Side-chain changes in a minibinder for a putative adenylate kinase

A lone histidine sits on a loop of the target, a putative adenylate kinase, in a site that mixes charged and hydrophobic side chains. Facing it is a 71-residue minibinder with three helices and a short tail. All structures and outcomes here are computed rather than measured, reflecting how a prediction model rates each variant's interface.

Target sequence: MLIAITGTPGTGKTSVCKSKALGLEYVVVDMNRVIENQGFYTGIDRKRGCLIADLDKLEEYVRQKEQKLLVIESHLAHLLNPNVTIVLRANPAVLTERLKQKGFPAQKIRENVEAETLDVILVEAVELCETVYEVDTSGKRVEEVAAVVREIIDAEIEVEEESERKKALRARYKPGSVDWTT

Starting binder: LRRLKKKYLYKYFRIKREILADGSLSSEEKNEALEAAIEAVVEEFRAETGGNDEAAQFFFDILMGHAKRVQ

Modelled complex:
């Protein structure tokens, strides 16, 4: 089973995945670090200062993992055909402050904040993925968000597809539960 | 303007899904196809806004940043 933790840069993906509240039994792949360290890119977008990911190499790398349960985290993670996708969201004002604290250039902050406001990652995840959860991280501690993510993962690995726990969590975190346009 | 951005965002992601699923394309060919799709969608957006070049450029930059880009 492949689980993607995705979201706009600054929504807390890496912090959640490193939290002890997520649990040590999960193997987590930092997809962006793998792209950089393994050279899984076809070029550089010098205007944007970005690597152009080789998703085919990434998909093969993930397919060769022997774990029954693998968690991948990246703003691109939902592009790898995951069984479950968890989209982390952050209020644009909260996201602005988080990105400033991380030292992002002002133009990249504006782009990421607008992308979050437009639901870019959420819309893409809903278009590409079958099972999508939406989790608002605004005003929550990393441990709180990690506990929610763990609860979702634990429910989705249950063999019974019609479990009441799975149904309840899918309803509670259904896409469209977060709206930044108000 | 936000409604138009969302309209064309949905159109782009439908096209992106088809490009990424095309097993006949190399990773480089997929990137080229994504860039072409972004240009086409943003041009439609620009036309519907009555030629708003600044909004179109910003929308283009957002979509390009999500076209398999890693910072």
């Amino acid at each position: 089973m492949l689980i993607a933790i995705t979201g706009t840069p600054g929504t807390g993906k890496t912090s959640v995945c490193k939290s002890k509240a997520l649990g040590l039994e999960y193997v987590v792949v930092d997809m962006n670090r793998v792209i950089e360290n393994q050279g899984f890119y076809t070029g550089i977008d010098r205007k944007r200062g970005c690597l152009i990911a080789d998703l085919d190499k990434l998909e093969e790398y993930v397919r060769q993992k022997e774990q029954k349960l693998l968690v991948i985290e990246s703003h691109l993670a939902h592009l790898l055909n995951p069984n479950v996708t968890i989209v982390l969201r952050a209020n644009p004002a909260v996201l602005t402050e988080r990105l400033k604290q991380k030292g992002f250039p002002a133009q990249k902050i504006r782009e990421n904040v607008e992308a979050e406001t437009l639901d870019v990652i959420l819309v893409e995840a809903v278009e590409l993925c079958e099972t999508v959860y939406e989790v608002d991280t605004s005003g929550k501690r990393v441990e709180e968000v990690a506990a929610v993510v763990r609860e979702i993962i634990d429910a989705e690995i249950e063999v019974e597809e019609e479990s009441e726990r799975k149904k309840a969590l899918r309803a509670r975190y259904k896409p469209g539960s977060v709206d930044w346009t108000t | 303007l936000r409604r138009l951005k969302k309209k064309y965002l949905y159109k782009y992601f439908r096209i992106k899904r088809e490009i990424l699923a095309d097993g006949s394309l190399s990773s480089e060919e997929k990137n080229e196809a994504l860039e072409a799709a972004i240009e086409a969608v943003v041009e439609e957006f620009r036309a519907e806004t009555g030629g708003n070049d600044e909004a179109a450029q910003f929308f283009f930059d957002i979509l390009m940043g999500h076209a398999k880009r890693v910072q």

Each step mutates the baseline, meaning the best binder so far.

The first step is I62→R in the binder's third helix, where isoleucine rests against target E114 and A115. The variant scores far below the baseline and is dropped. The model cannot place it reliably, so there are no new contacts to read. A long, charged side chain probably fits poorly in a space suited to a compact hydrophobic one.

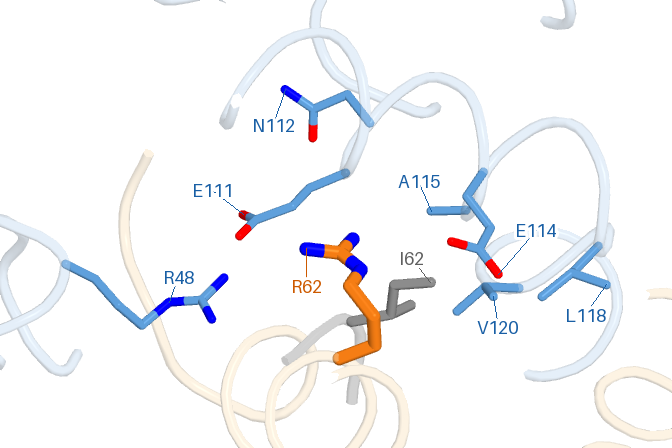
I62→R, with the old side chain in gray, the new one in orange, and target residues including E114 and A115 in blue. Here and below, any dashes link polar atoms that lie close in one sampled model; only those that persist from model to model count as bonds in the text.

I62→Y replaces the same isoleucine, beside target E114 and A115, with an aromatic residue. The modelled interaction gets much weaker, and isoleucine stays. Tyrosine touches target A115 and V120, but the binder shifts, and its second helix loses contacts with target D54 and T42. Since a neutral replacement also fares badly, size is a likely problem in both cases.

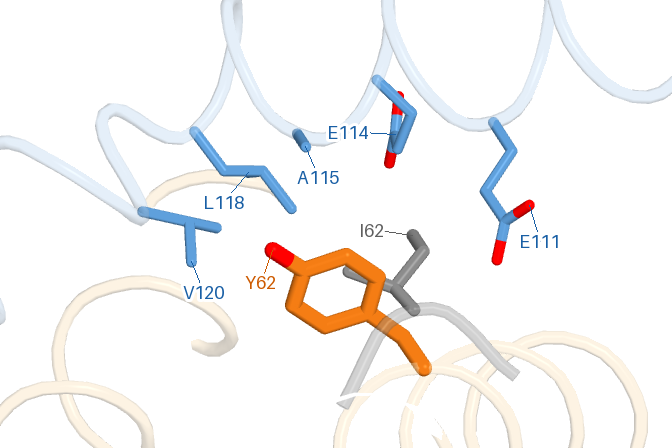
I62→Y near target E114, A115 and V120.

In the first helix, Y10→R changes a tyrosine that lies against target V123. The variant scores about level with the baseline and is not kept. Arginine also reaches V123, suggesting that its hydrocarbon stem can stand in for the ring.

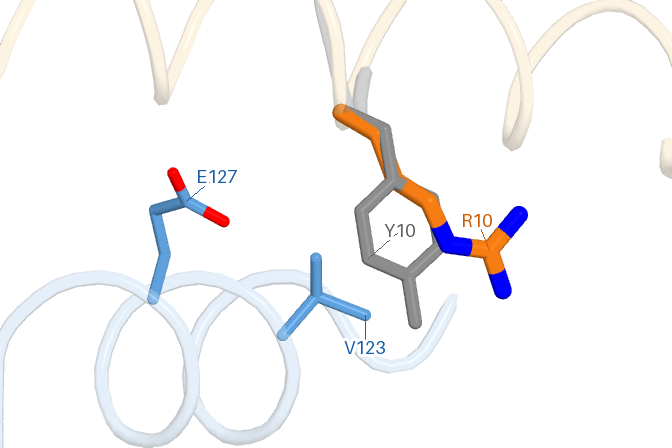
Y10→R beside target V123 and E127.

R69→S alters the tail, where arginine contacts target D45, C50 and I52 and forms a salt bridge with D45. This mutation is expected to hurt, so arginine remains. Serine keeps the C50 contact and a backbone hydrogen bond to target H75, but reaches neither D45 nor I52. The lost charge pairing and packing probably account for the decline.

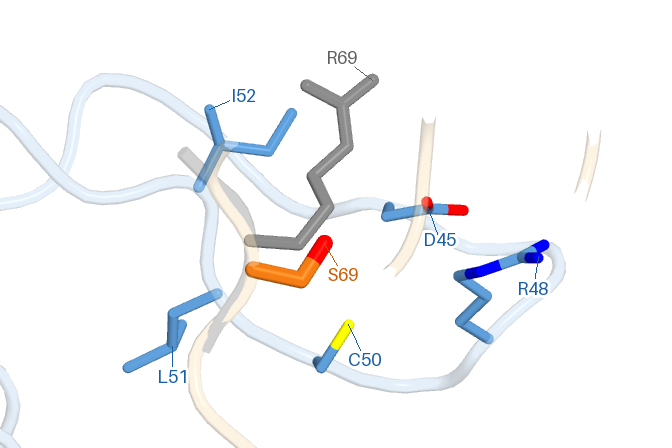
R69→S among target D45, C50 and I52.

Next door, K68→L replaces a lysine that touches target A53 and L55 and shares a backbone hydrogen bond with A53. The result is a far better predicted binder and becomes the baseline. Leucine preserves that hydrogen bond and the L55 contact, while binder S27 gains a hydrogen bond to target D56. The local contacts change little, but leucine plausibly suits this hydrophobic spot because it avoids the cost of partly burying a charge.

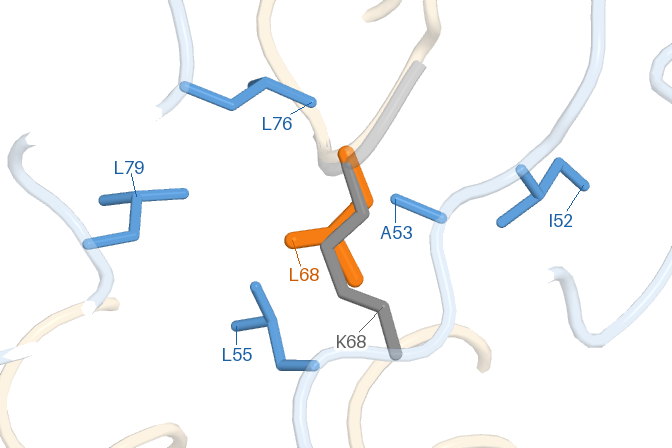
K68→L near target A53, L55, L76 and L79.

With L68 in place, L20→R changes a first-helix leucine that also meets target L55. Predicted binding is essentially unchanged, and the baseline stands. Arginine still touches L55, adding a salt bridge to target E59 and a hydrogen bond to the backbone of target L79. These bonds may only repay the cost of stripping water from the charged group.

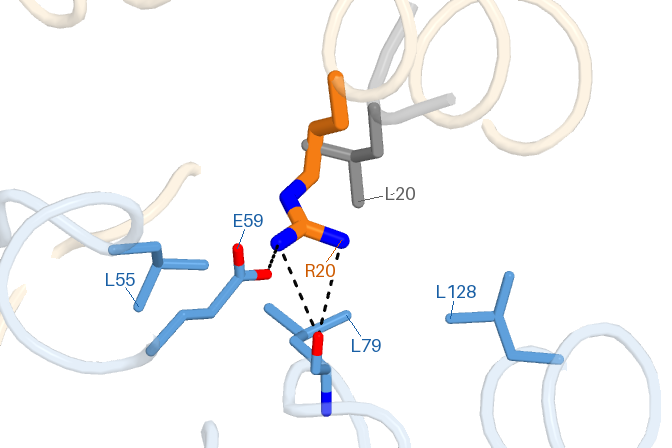
L20→R with target L55, E59 and L79.

K5→R, early in the first helix, exchanges a lysine that pairs with target E114 and leans on L118. The modelled interaction holds steady, so lysine stays. Arginine makes the same contacts, and either long, positive side chain appears adequate.

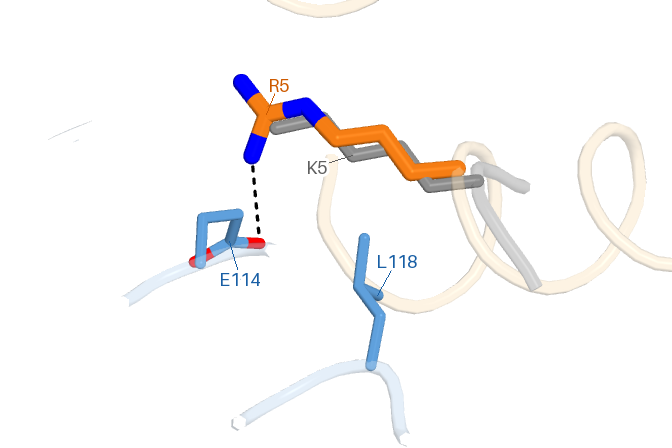
K5→R beside target E114 and L118.

Farther along that helix, R17→F replaces an arginine that lies against target E127 and L128 and forms a salt bridge with E127. The variant scores alongside the baseline and is set aside. Phenylalanine contacts target E124, E127 and L128, so broader packing may offset the missing salt bridge.

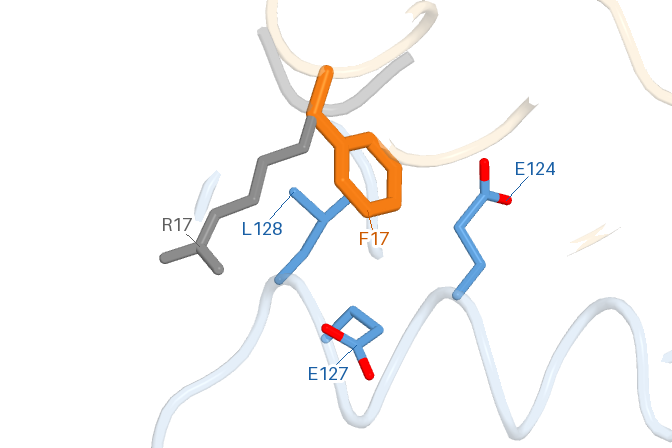
R17→F facing target E124, E127 and L128.

L20→M returns to the leucine beside target L55. It is expected to make little difference and is not adopted. Methionine only grazes target L55 and L79. Together with the arginine result, this suggests a tolerant position.

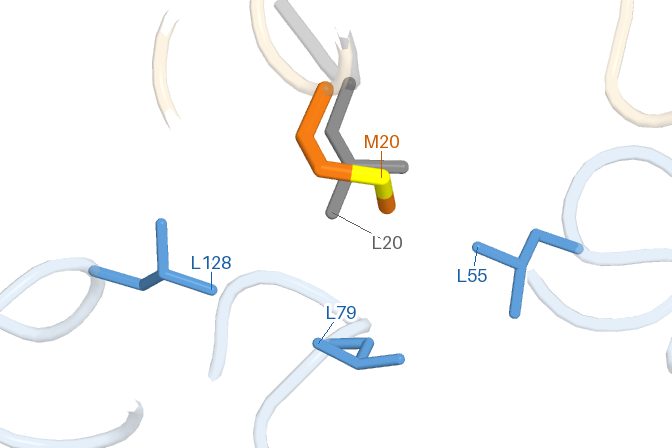
L20→M near target L55, L79 and L128.

In the third helix, F58→H changes a ring that rests on target R110, E111 and E114. Predicted binding stays about the same, and phenylalanine is retained. Histidine makes only glancing contact with E114. Binder D61 is no longer close to the like-charged target E111, and binder R2 gains a salt bridge with target D119, which may compensate for the lost packing.

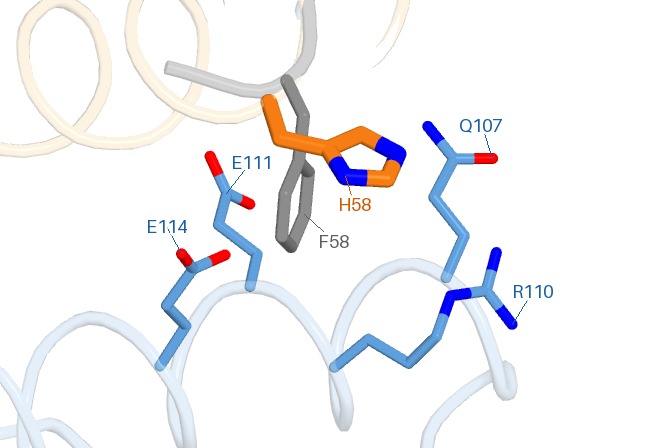
F58→H beside target R110, E111 and E114.

L9→I changes the branching of a first-helix side chain that touches target V120. The variant is a comparable predicted binder, leaving the baseline as it is. Isoleucine meets target L118 instead, apparently an even trade of hydrophobic partners.

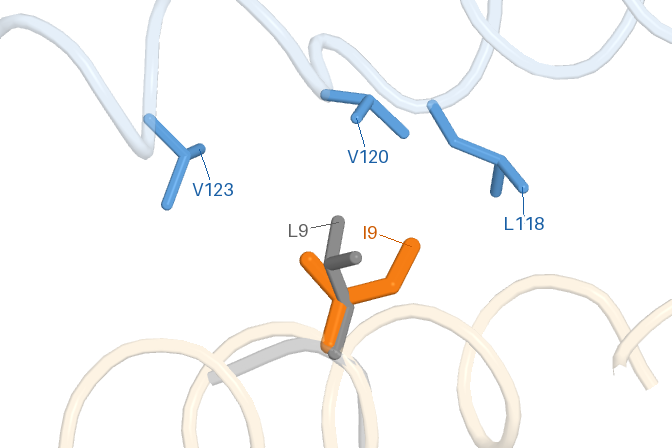
L9→I among target L118, V120 and V123.

In the second helix, E28→A trims a glutamate lying against target T42. The modelled interaction hardly changes, and the mutation is left out. Alanine still touches T42, so the charge seems dispensable. Binder S27 loses its hydrogen bonds to target D54 and D56 at no evident cost.

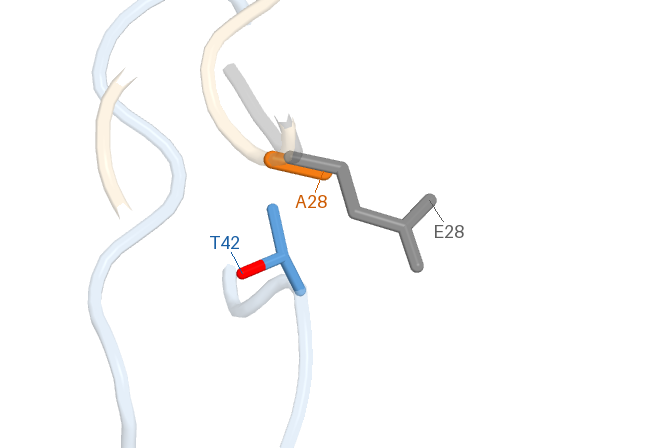
E28→A next to target T42.

The next step combines R14→P in the first helix with H66→F in the third. The arginine only brushes target E127, while the histidine sits against target V120 and I121. The pair scores above the baseline, and both mutations are carried forward. Proline likewise makes little contact with E127. Phenylalanine keeps V120 and I121 and also reaches target P9, H75 and A115. Fuller packing by a nonpolar ring is a plausible explanation, especially as proline usually strains a helix, but neither mutation is tested alone, so neither can take the credit.

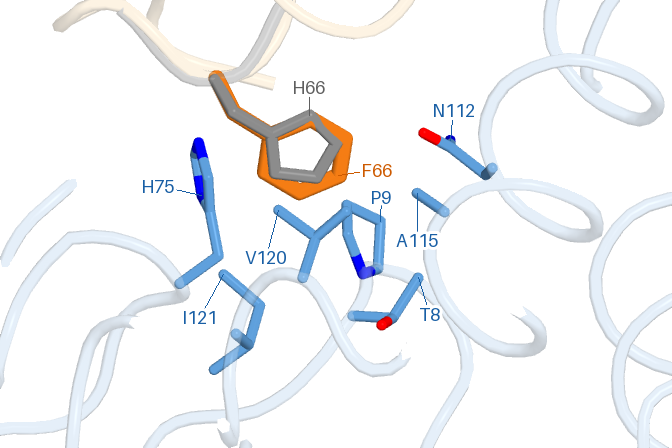
H66→F surrounded by target P9, H75, A115, V120 and I121.

On this new baseline, K5→M removes the charge from the lysine that pairs with target E114 and touches L118. The change is expected to be about neutral and is not kept. Methionine retains only the L118 contact, which suggests that the salt bridge contributes little overall.

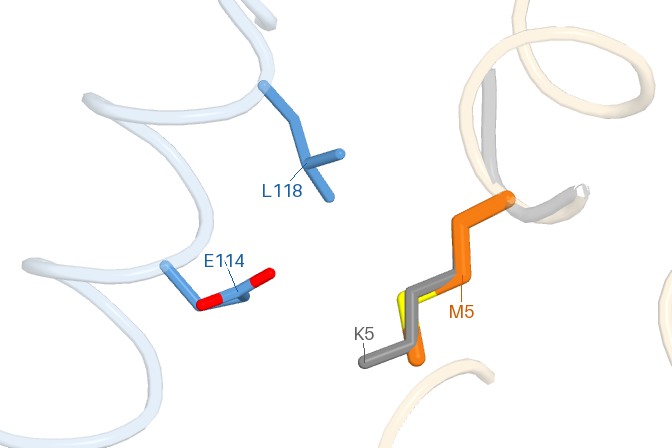
K5→M with target E114 and L118.

F13→V shrinks a first-helix residue that contacts target V120, V123 and E124. The modelled interaction gets stronger, and valine joins the baseline. It gives up V120, keeps V123 and E124, and reaches target E127. Binder L9 now meets target V123, and binder P14 settles against E127. The smaller side chain may let the helix seat more comfortably on the target.

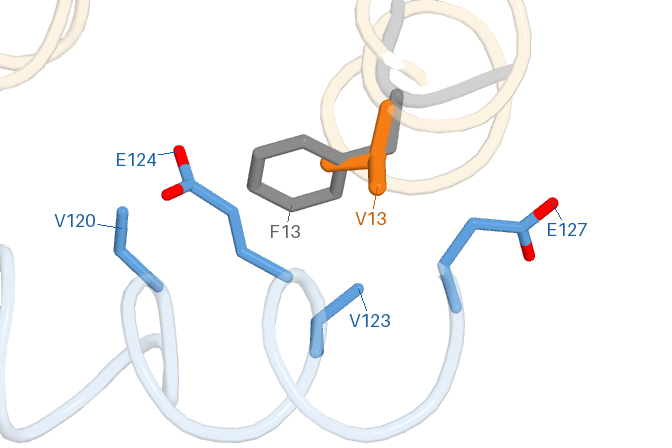
F13→V near target V120, V123, E124 and E127.

The best design of the series carries F13→V, R14→P, H66→F and K68→L. It is a far better predicted binder than the start, and its interface is modelled with confidence.

Final binder: LRRLKKKYLYKYVPIKREILADGSLSSEEKNEALEAAIEAVVEEFRAETGGNDEAAQFFFDILMGFALRVQ

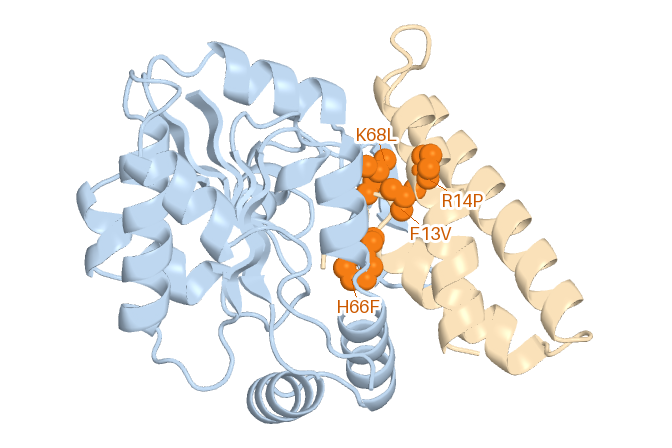
The whole final complex, with the target in pale blue, the binder in pale orange, and side chains that differ from the start as orange spheres.

Against this target, the predictions favor hydrophobic side chains sized to their surroundings. The clearest preferences lie in the binder's third helix and tail: compact isoleucine at 62 against target E114 and A115, leucine at 68 beside target L55, and arginine at 69 reaching target D45. On the first helix, valine is preferred to phenylalanine at 13, facing target V123 and E124. Phenylalanine at binder position 66, near target H75 and I121, is favored in combination with proline at 14.

The predictions argue against bulky replacements at binder position 62, lysine at 68, and shortening 69 to serine. Binder positions 5, 9, 10, 17, 20, 28 and 58 tolerate the substitutions tried, and adding or removing a salt bridge at 5, 17 or 20 makes little difference to predicted binding.